Editing a nanobody against a DUF4160 domain-containing protein

Target, a DUF4160 domain-containing protein from Alphaproteobacteria: MMTTVTQIGKIKISVYADDHNPPHFHVASPEAVAIVRIRDVVVIGGDEAHAHVKVAIEWAKRHRERIALVWIEMNG

Starting nanobody: QVQLVESGGGLVQAGGSLRLSCAVSGRLDGEYWLGWFRQAPGKEREFVATISWESDMPLYADSVKGRFTISRDTAKNMVFLQMNSLKIEDTALYYCAVVVFPDSSSDSGGYYTWYWGQGTQVTVSS

Backbone model:
């Protein structure tokens, strides 16, 4: 089960219902993927250096609470 | 260690209102988040509402939007659910929940932790 939190052009920020720790969100575009920890918006897997991931990270830093709320909805 | 005490449930006629309260006590080490869930007989537990601890931004399940309002009192470590225009299908055991996000410096285990209250029964009659 997956919910897209937002889409910035071709860049999706999504949350899955799973029990992998720590709580995290996914960044996906045609060119790059990443897994990012919600607590501090740190990339824990994937292509941290890619421009699409950096765009997603900047958005996520400003909307971290929104991502966390969706994670709570999906993982409760 | 962490205790959640719900109150405010009861029997109410359809169209009526109830206000649920949840008091959170005990030591919460890390960042934590609060929410309401419910479980009707024979159904899986479902999300109702959650609220941010910094900005009071809420998120609601589609089935309760416009009828329920979540709020909190950070000084008292409490969260509330105002339920208006209640329907028979809102009948359920309502749970307050807290989830603690792990501190990134505590890598071993790294898992989030959920704490649940015992629930408060809401019964809506016609």
């Amino acid at each position: 089960m997956m919910t897209t939190v937002t889409q910035i052009g071709k860049i999706k920020i999504s949350v899955y219902a799973d029990d992998h720790n720590p709580p995290h969100f996914h960044v996906a575009s045609p060119e790059a993927v990443a897994i990012v920890r919600i607590r501090d918006v740190v990339v824990i897997g994937g292509d941290e250096a890619h421009a699409h991931v950096k765009v997603a990270i900047e958005w996520a830093k400003r909307h971290r609470e929104r991502i966390a709320l969706v994670w709570i909805e999906m993982n409760g | 260690q962490v205790q959640l005490v719900e109150s405010g449930g009861g029997l109410v006629q359809a169209g009526g209102s109830l206000r649920l309260s949840c008091a959170v006590s005990g030591r919460l080490d890390g960042e934590y988040w609060l929410g309401w869930f419910r479980q009707a007989p024979g159904k899986e537990r479902e999300f109702v509402a959650t609220i941010s601890w910094e900005s009071d931004m809420p998120l609601y399940a589609d089935s309760v939007k416009g009828r329920f309002t979540i709020s909190r009192d950070t000084a008292k470590n409490m969260v509330f659910l105002q339920m208006n225009s209640l329907k028979i299908e809102d009948t359920a055991l309502y749970y307050c929940a807290v989830v603690v996000f792990p501190d990134s410096s505590s890598d071993s285990g790294g898992y989030y932790t959920w704490y649940w209250g015992q629930g408060t029964q809401v019964t809506v009659s016609s």

The site combines helical target residues between R64 and N75 with loop residues H20 to P23, I38 to D40, and G76. The binder's CDR1 and CDR2 meet the helix around target E65 and L69, while CDR3 covers target P23 and W71. All structures and outcomes here are computed, not measured.

Edited positions belong to the binder and are numbered sequentially, without an antibody scheme. Each variant is made from the template, the best design so far.

Provided L to V at position 59, Y to N at 111 and Y to R at 112 are present, the binder's predicted hold loosens greatly. The old residues touch target L69, V70 and E73 from position 59, and the region around target N21 and W71 from CDR3. The variant cannot be placed reliably, so contacts cannot explain the loss.

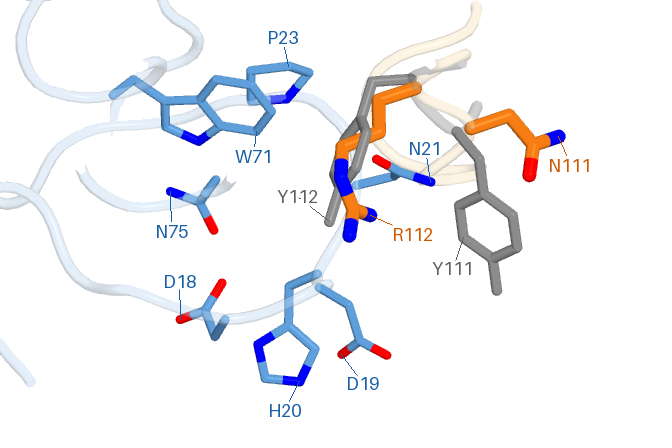
Y to R at 112 and Y to N at 111, overlaid on the template's pose, with old side chains gray, new ones orange and target residues, including N21 and W71, blue. Each close-up shows one of several predicted models, with close polar atoms joined by dashes; a bond that most other predictions lack is treated as absent in the text.

The interaction made by the variant with W to F at position 33, E to S at 54 and D to G at 56 gains predicted strength, and this becomes the template. Binder F33 keeps target A68, L69 and I72 but leaves E65. Binder S54 hydrogen-bonds to that glutamate, replacing a nearby negative charge, while position 56 makes no lasting contact either way. Relief of repulsion may help, though no edit is isolated. The gain comes despite binder E31 losing its salt bridge to target R39 in this model.

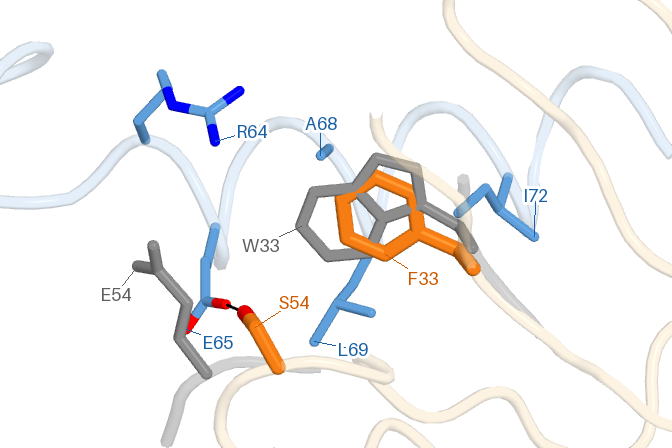
W to F at 33 and E to S at 54, beside target E65, A68, L69 and I72.

Binding with Y to A at position 112 is predicted to improve, and the edit joins the template. Alanine gives up the tyrosine's hydrogen bond and packing with target D19 but still meets P23 and W71. Binder Y111 gains a hydrogen bond to the target H20 backbone, suggesting that a smaller neighbor lets it settle.

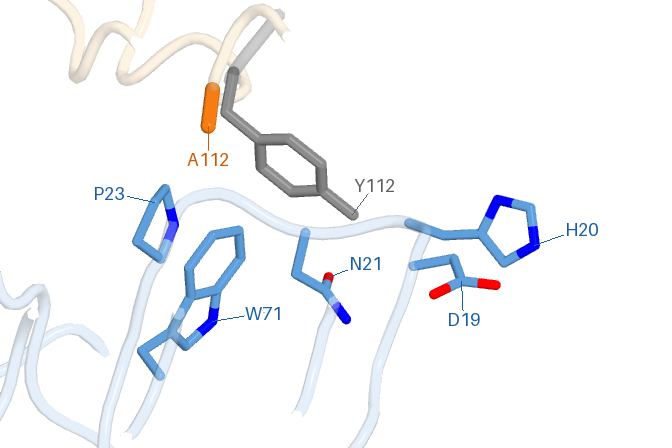
Y to A at 112, with target D19, H20, P23 and W71.

Provided V to I at position 99 is present, the modelled hold stays about the same, and the template keeps valine. Both side chains rest on target I72, so the extra carbon finds no new partner. Binder W116 loses touch with target G76.

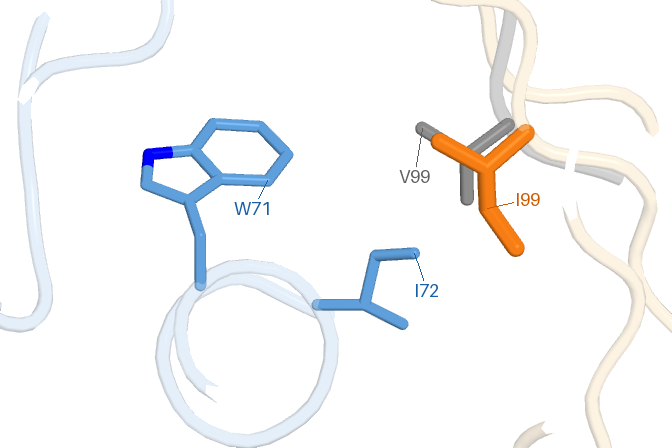
V to I at 99, beside target W71 and I72.

The interaction made by the variant with V to W at position 99, G to W at 109 and Y to T at 111 loses much of its predicted strength. Binder W99 still meets target I72 and binder W109 reaches target R37, but the threonine keeps only target N21, dropping H20 and P22. Binder F101 also leaves target W71. The added bulk may displace CDR3.

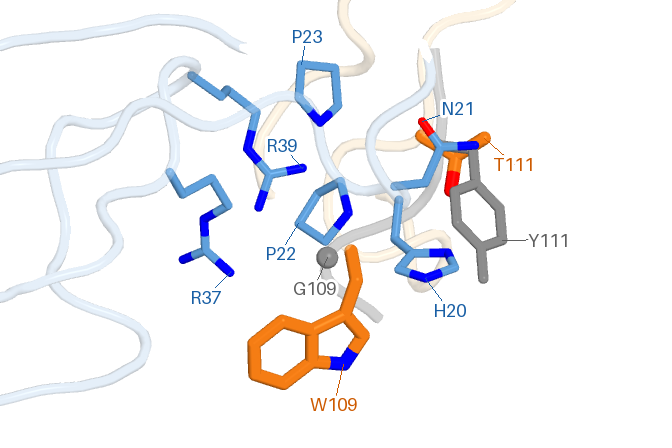
Y to T at 111 and G to W at 109, with target H20, N21, P22 and R37.

Binding with D to P at position 103 is expected to hold level, leaving the template unchanged. The aspartate only grazes target R39, whereas the proline's backbone hydrogen-bonds to it, with no evident benefit.

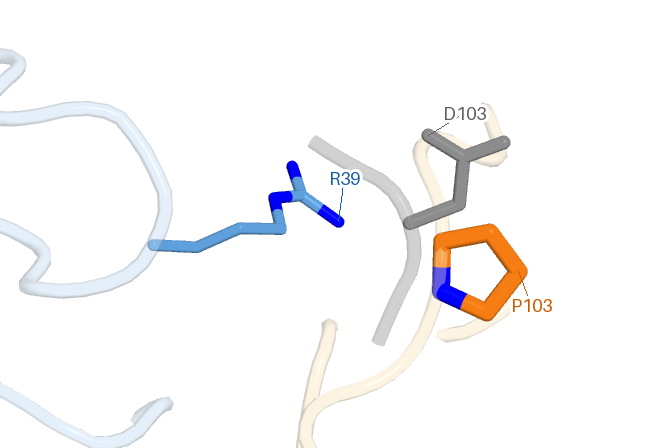
D to P at 103, next to target R39.

With F to R at position 101, P to A at 102 and D to E at 103 present, the computed hold loosens sharply. In the template, binder F101 nestles among target P23, I38, A68 and W71, and the backbone of binder P102 bonds to target R39. A charge probably suits that nonpolar patch poorly, but no dependable structure emerges to check this.

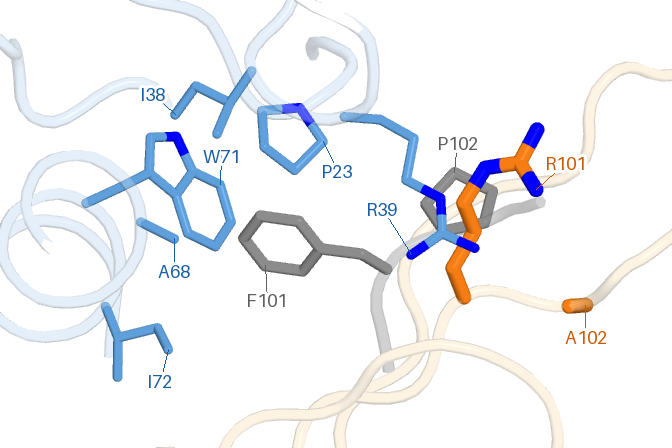
F to R at 101 and P to A at 102, overlaid on the template's pose near target P23, I38, R39 and W71.

The interaction made by the variant with G to D at position 30 roughly keeps the predicted strength of the template, which stays. Neither residue steadily engages the target. Binder Y111 loses its bond to target H20, apparently at little cost.

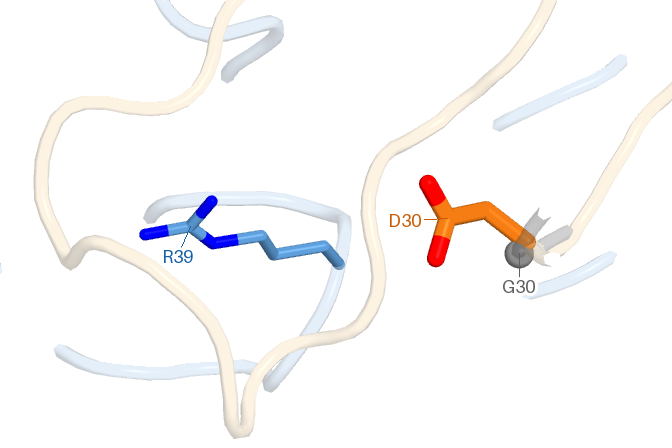
G to D at 30, with target R39.

Binding with S to D at position 54 holds about level in the prediction, and the edit is not kept. In this template the serine only brushes target E65, as does the aspartate. An acid is therefore tolerated here, and any earlier repulsion may have depended on glutamate's longer reach.

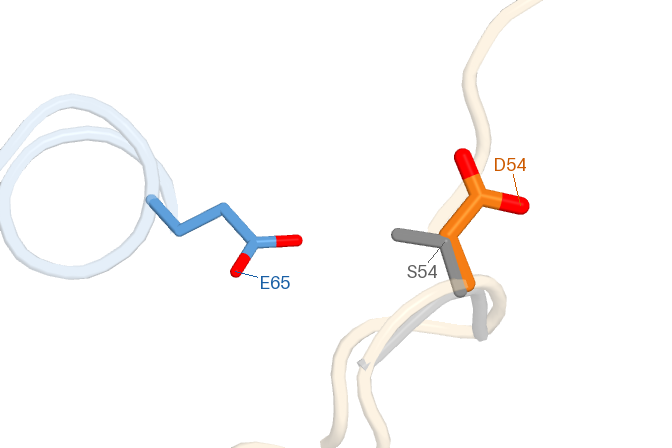
S to D at 54, beside target E65.

Provided V to Y at position 99 is present, the binder's hold is predicted to loosen greatly. Tyrosine keeps target I72, adds P23 and W71, and hydrogen-bonds to N21. However, binder F101 and A112 both lose target W71, and binder Y111 loses its bond to target H20. The ring seems to win its contacts by crowding out its neighbors.

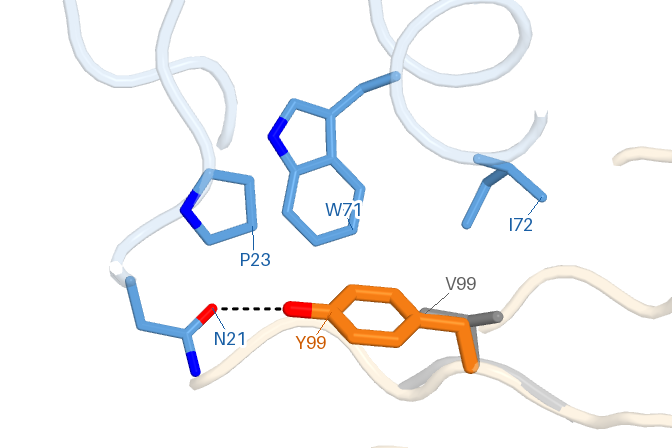
V to Y at 99, among target N21, P23, W71 and I72.

The interaction made by the variant with S to N at position 52, D to Y at 103 and A to S at 112 loses computed strength against the template. Binder N52 still bonds to target E65, position 103 stays marginal to target R39, and binder S112 adds a hydrogen bond to target N21. The bond from binder Y111 to target H20 disappears, but that was harmless elsewhere, so the cause is unclear.

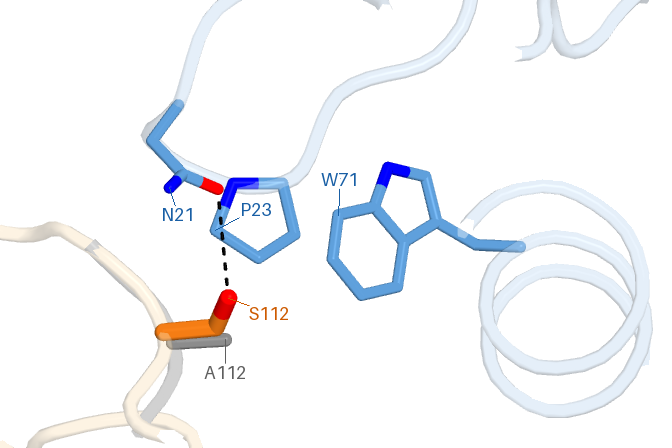
A to S at 112, with target N21, P23 and W71.

Binding with P to S at position 58, V to I at 99 and S to E at 104 is predicted to hold about steady, so the template stands. Position 58 still skims target L69, and position 99 still meets target I72. Binder E104 brings a like charge near target D40, which the serine hardly touched, without a clear net penalty.

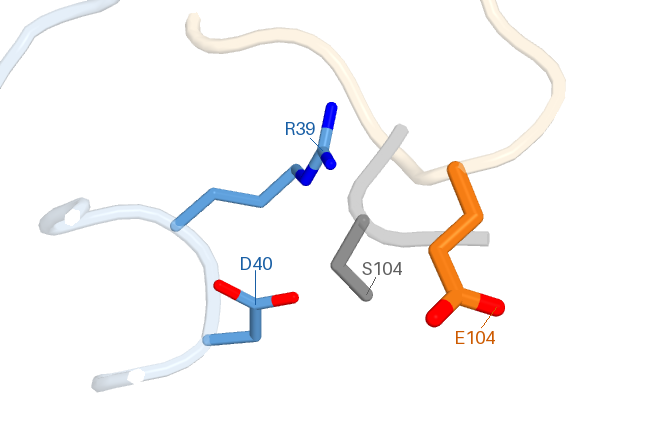
S to E at 104, near target R39 and D40.

Provided L to T at position 59 is present, the modelled hold loosens. Leucine spans target L69, V70 and E73, whereas the shorter, more polar threonine reaches only L69. Reduced nonpolar coverage of the helix is the likely cost.

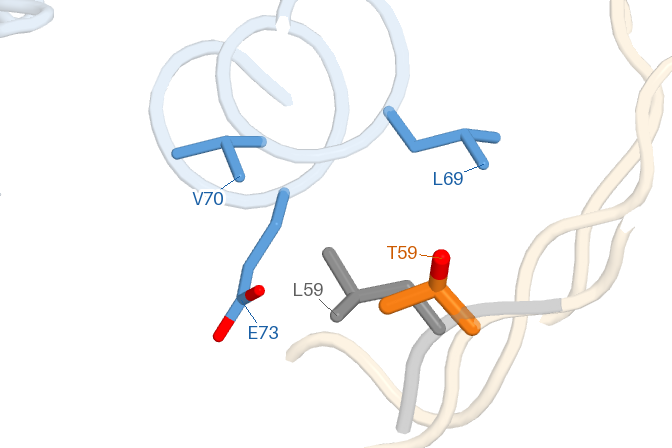
L to T at 59, with target L69, V70 and E73.

The interaction made by the variant with F to V at position 33 loses a great deal of predicted strength. Valine retains target L69 and I72 but misses A68, and target I72 trades binder T50 for binder F37. The ring probably fills space that valine cannot.

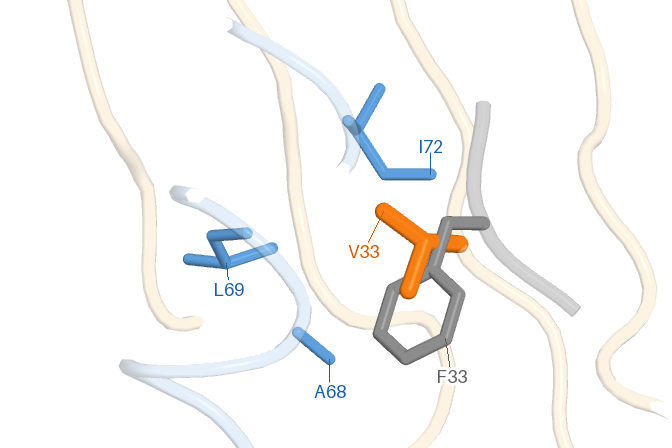
F to V at 33, facing target A68, L69 and I72.

Binding with S to A at position 52, F to T at 101 and Y to A at 111 is predicted to worsen. Position 52 loses its hydrogen bond to target E65, and the rings that covered target H20 to P23, I38, A68 and W71 give way to glancing contacts. Any of these losses could contribute.

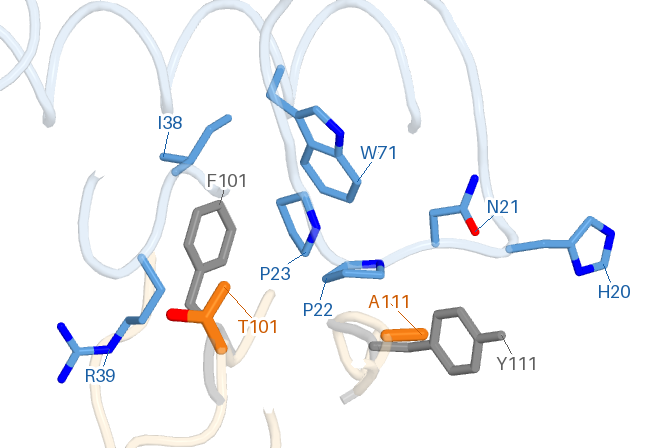
F to T at 101 and Y to A at 111, with target H20 to P23, I38 and W71.

With F to W at position 33, S to G at 55 and S to D at 104 present, the expected hold loosens greatly. Tryptophan again presses on target E65, binder G55 lacks the serine's hydrogen bond to that residue, and binder D104 has no stable partner. This fits a preference for phenylalanine at 33, though the other edits may share the blame.

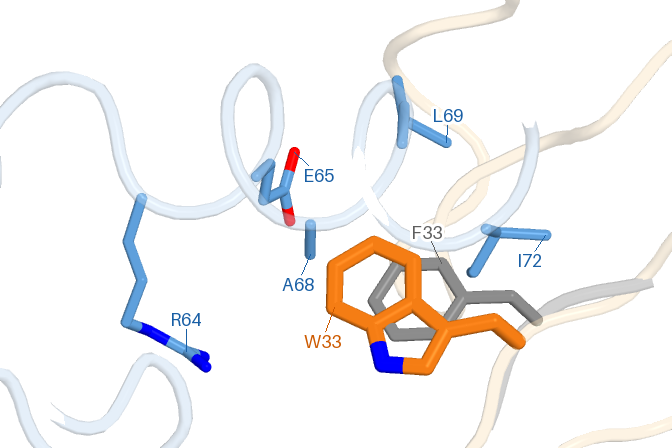
F to W at 33, beside target E65, A68, L69 and I72.

The interaction made by the variant with F to I at position 101, P to Y at 102 and Y to L at 111 keeps about the same computed strength, and the template remains. Isoleucine retains target P23 and W71 without I38 or A68, and leucine retains target N21 and P22 without H20. The new tyrosine lies against target R39 in place of a backbone bond. Nonpolar replacements may preserve enough packing, or the tyrosine may compensate.

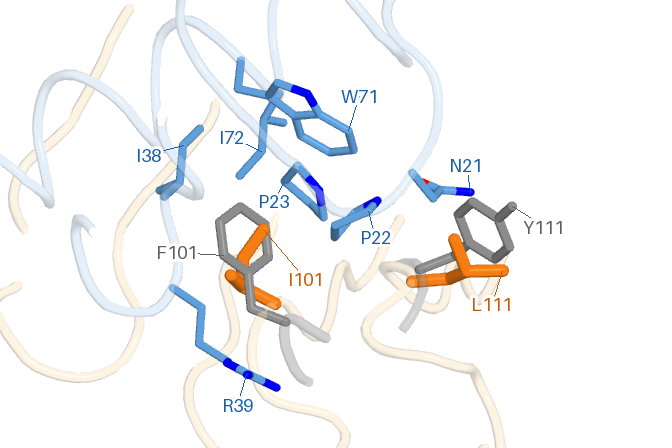
F to I at 101 and Y to L at 111, with target N21, P22, P23 and W71.

Binding with S to K at position 52, P to Y at 102 and D to Y at 103 is predicted to worsen severely. The template bonds to target E65 through position 52 and to target R39 through 102. The variant's placement is too uncertain to show what replaces these bonds or which edit does the harm.

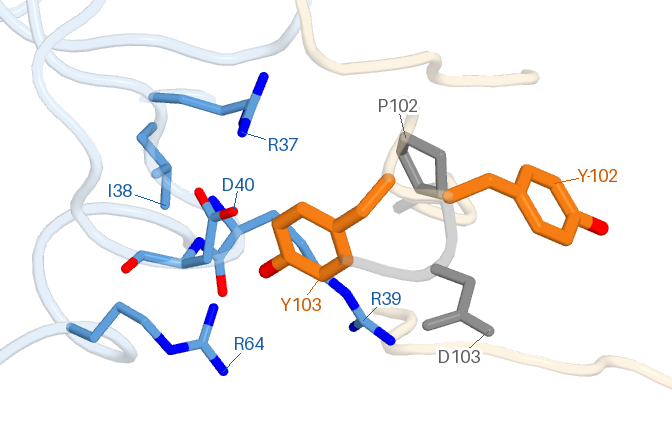
D to Y at 103 and P to Y at 102, overlaid on the template's pose near target R37, R39 and D40.

The best design overall carries W to F at position 33, E to S at 54, D to G at 56 and Y to A at 112. Its interface is modelled with confidence, and it is predicted to bind far better than the start.

Final nanobody: QVQLVESGGGLVQAGGSLRLSCAVSGRLDGEYFLGWFRQAPGKEREFVATISWSSGMPLYADSVKGRFTISRDTAKNMVFLQMNSLKIEDTALYYCAVVVFPDSSSDSGGYATWYWGQGTQVTVSS

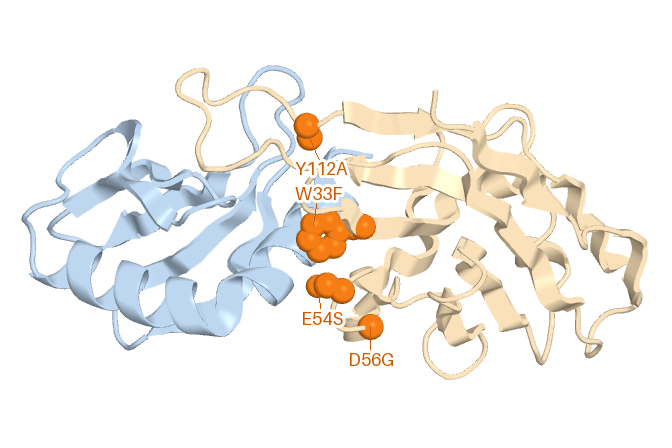
The final complex, with the target pale blue, the binder pale orange and side chains that differ from the start as orange spheres.

The predictions favor well-sized nonpolar side chains along the target helix: phenylalanine at binder position 33 over target A68, L69 and I72, leucine at 59 across target L69, V70 and E73, and valine or isoleucine at 99 against target I72. In CDR3 they favor alanine over tyrosine at 112, with substantial hydrophobic residues at 101 and 111 covering target N21 to P23 and W71. Binder W114, never edited, extends that coverage to target G76.

Around this core, the best model has binder S52 and S55 hydrogen-bonding to target E65, and binder E31 paired with target R64 and, once again, R39. Variants replacing either serine fare worse, though always alongside other edits. Positions 30, 54 and 103 each tolerate a single edit. The predictions argue against aromatic bulk at 99, against shrinking 33 or 59 and, less certainly, against polar or charged residues at 101 and small ones at 111.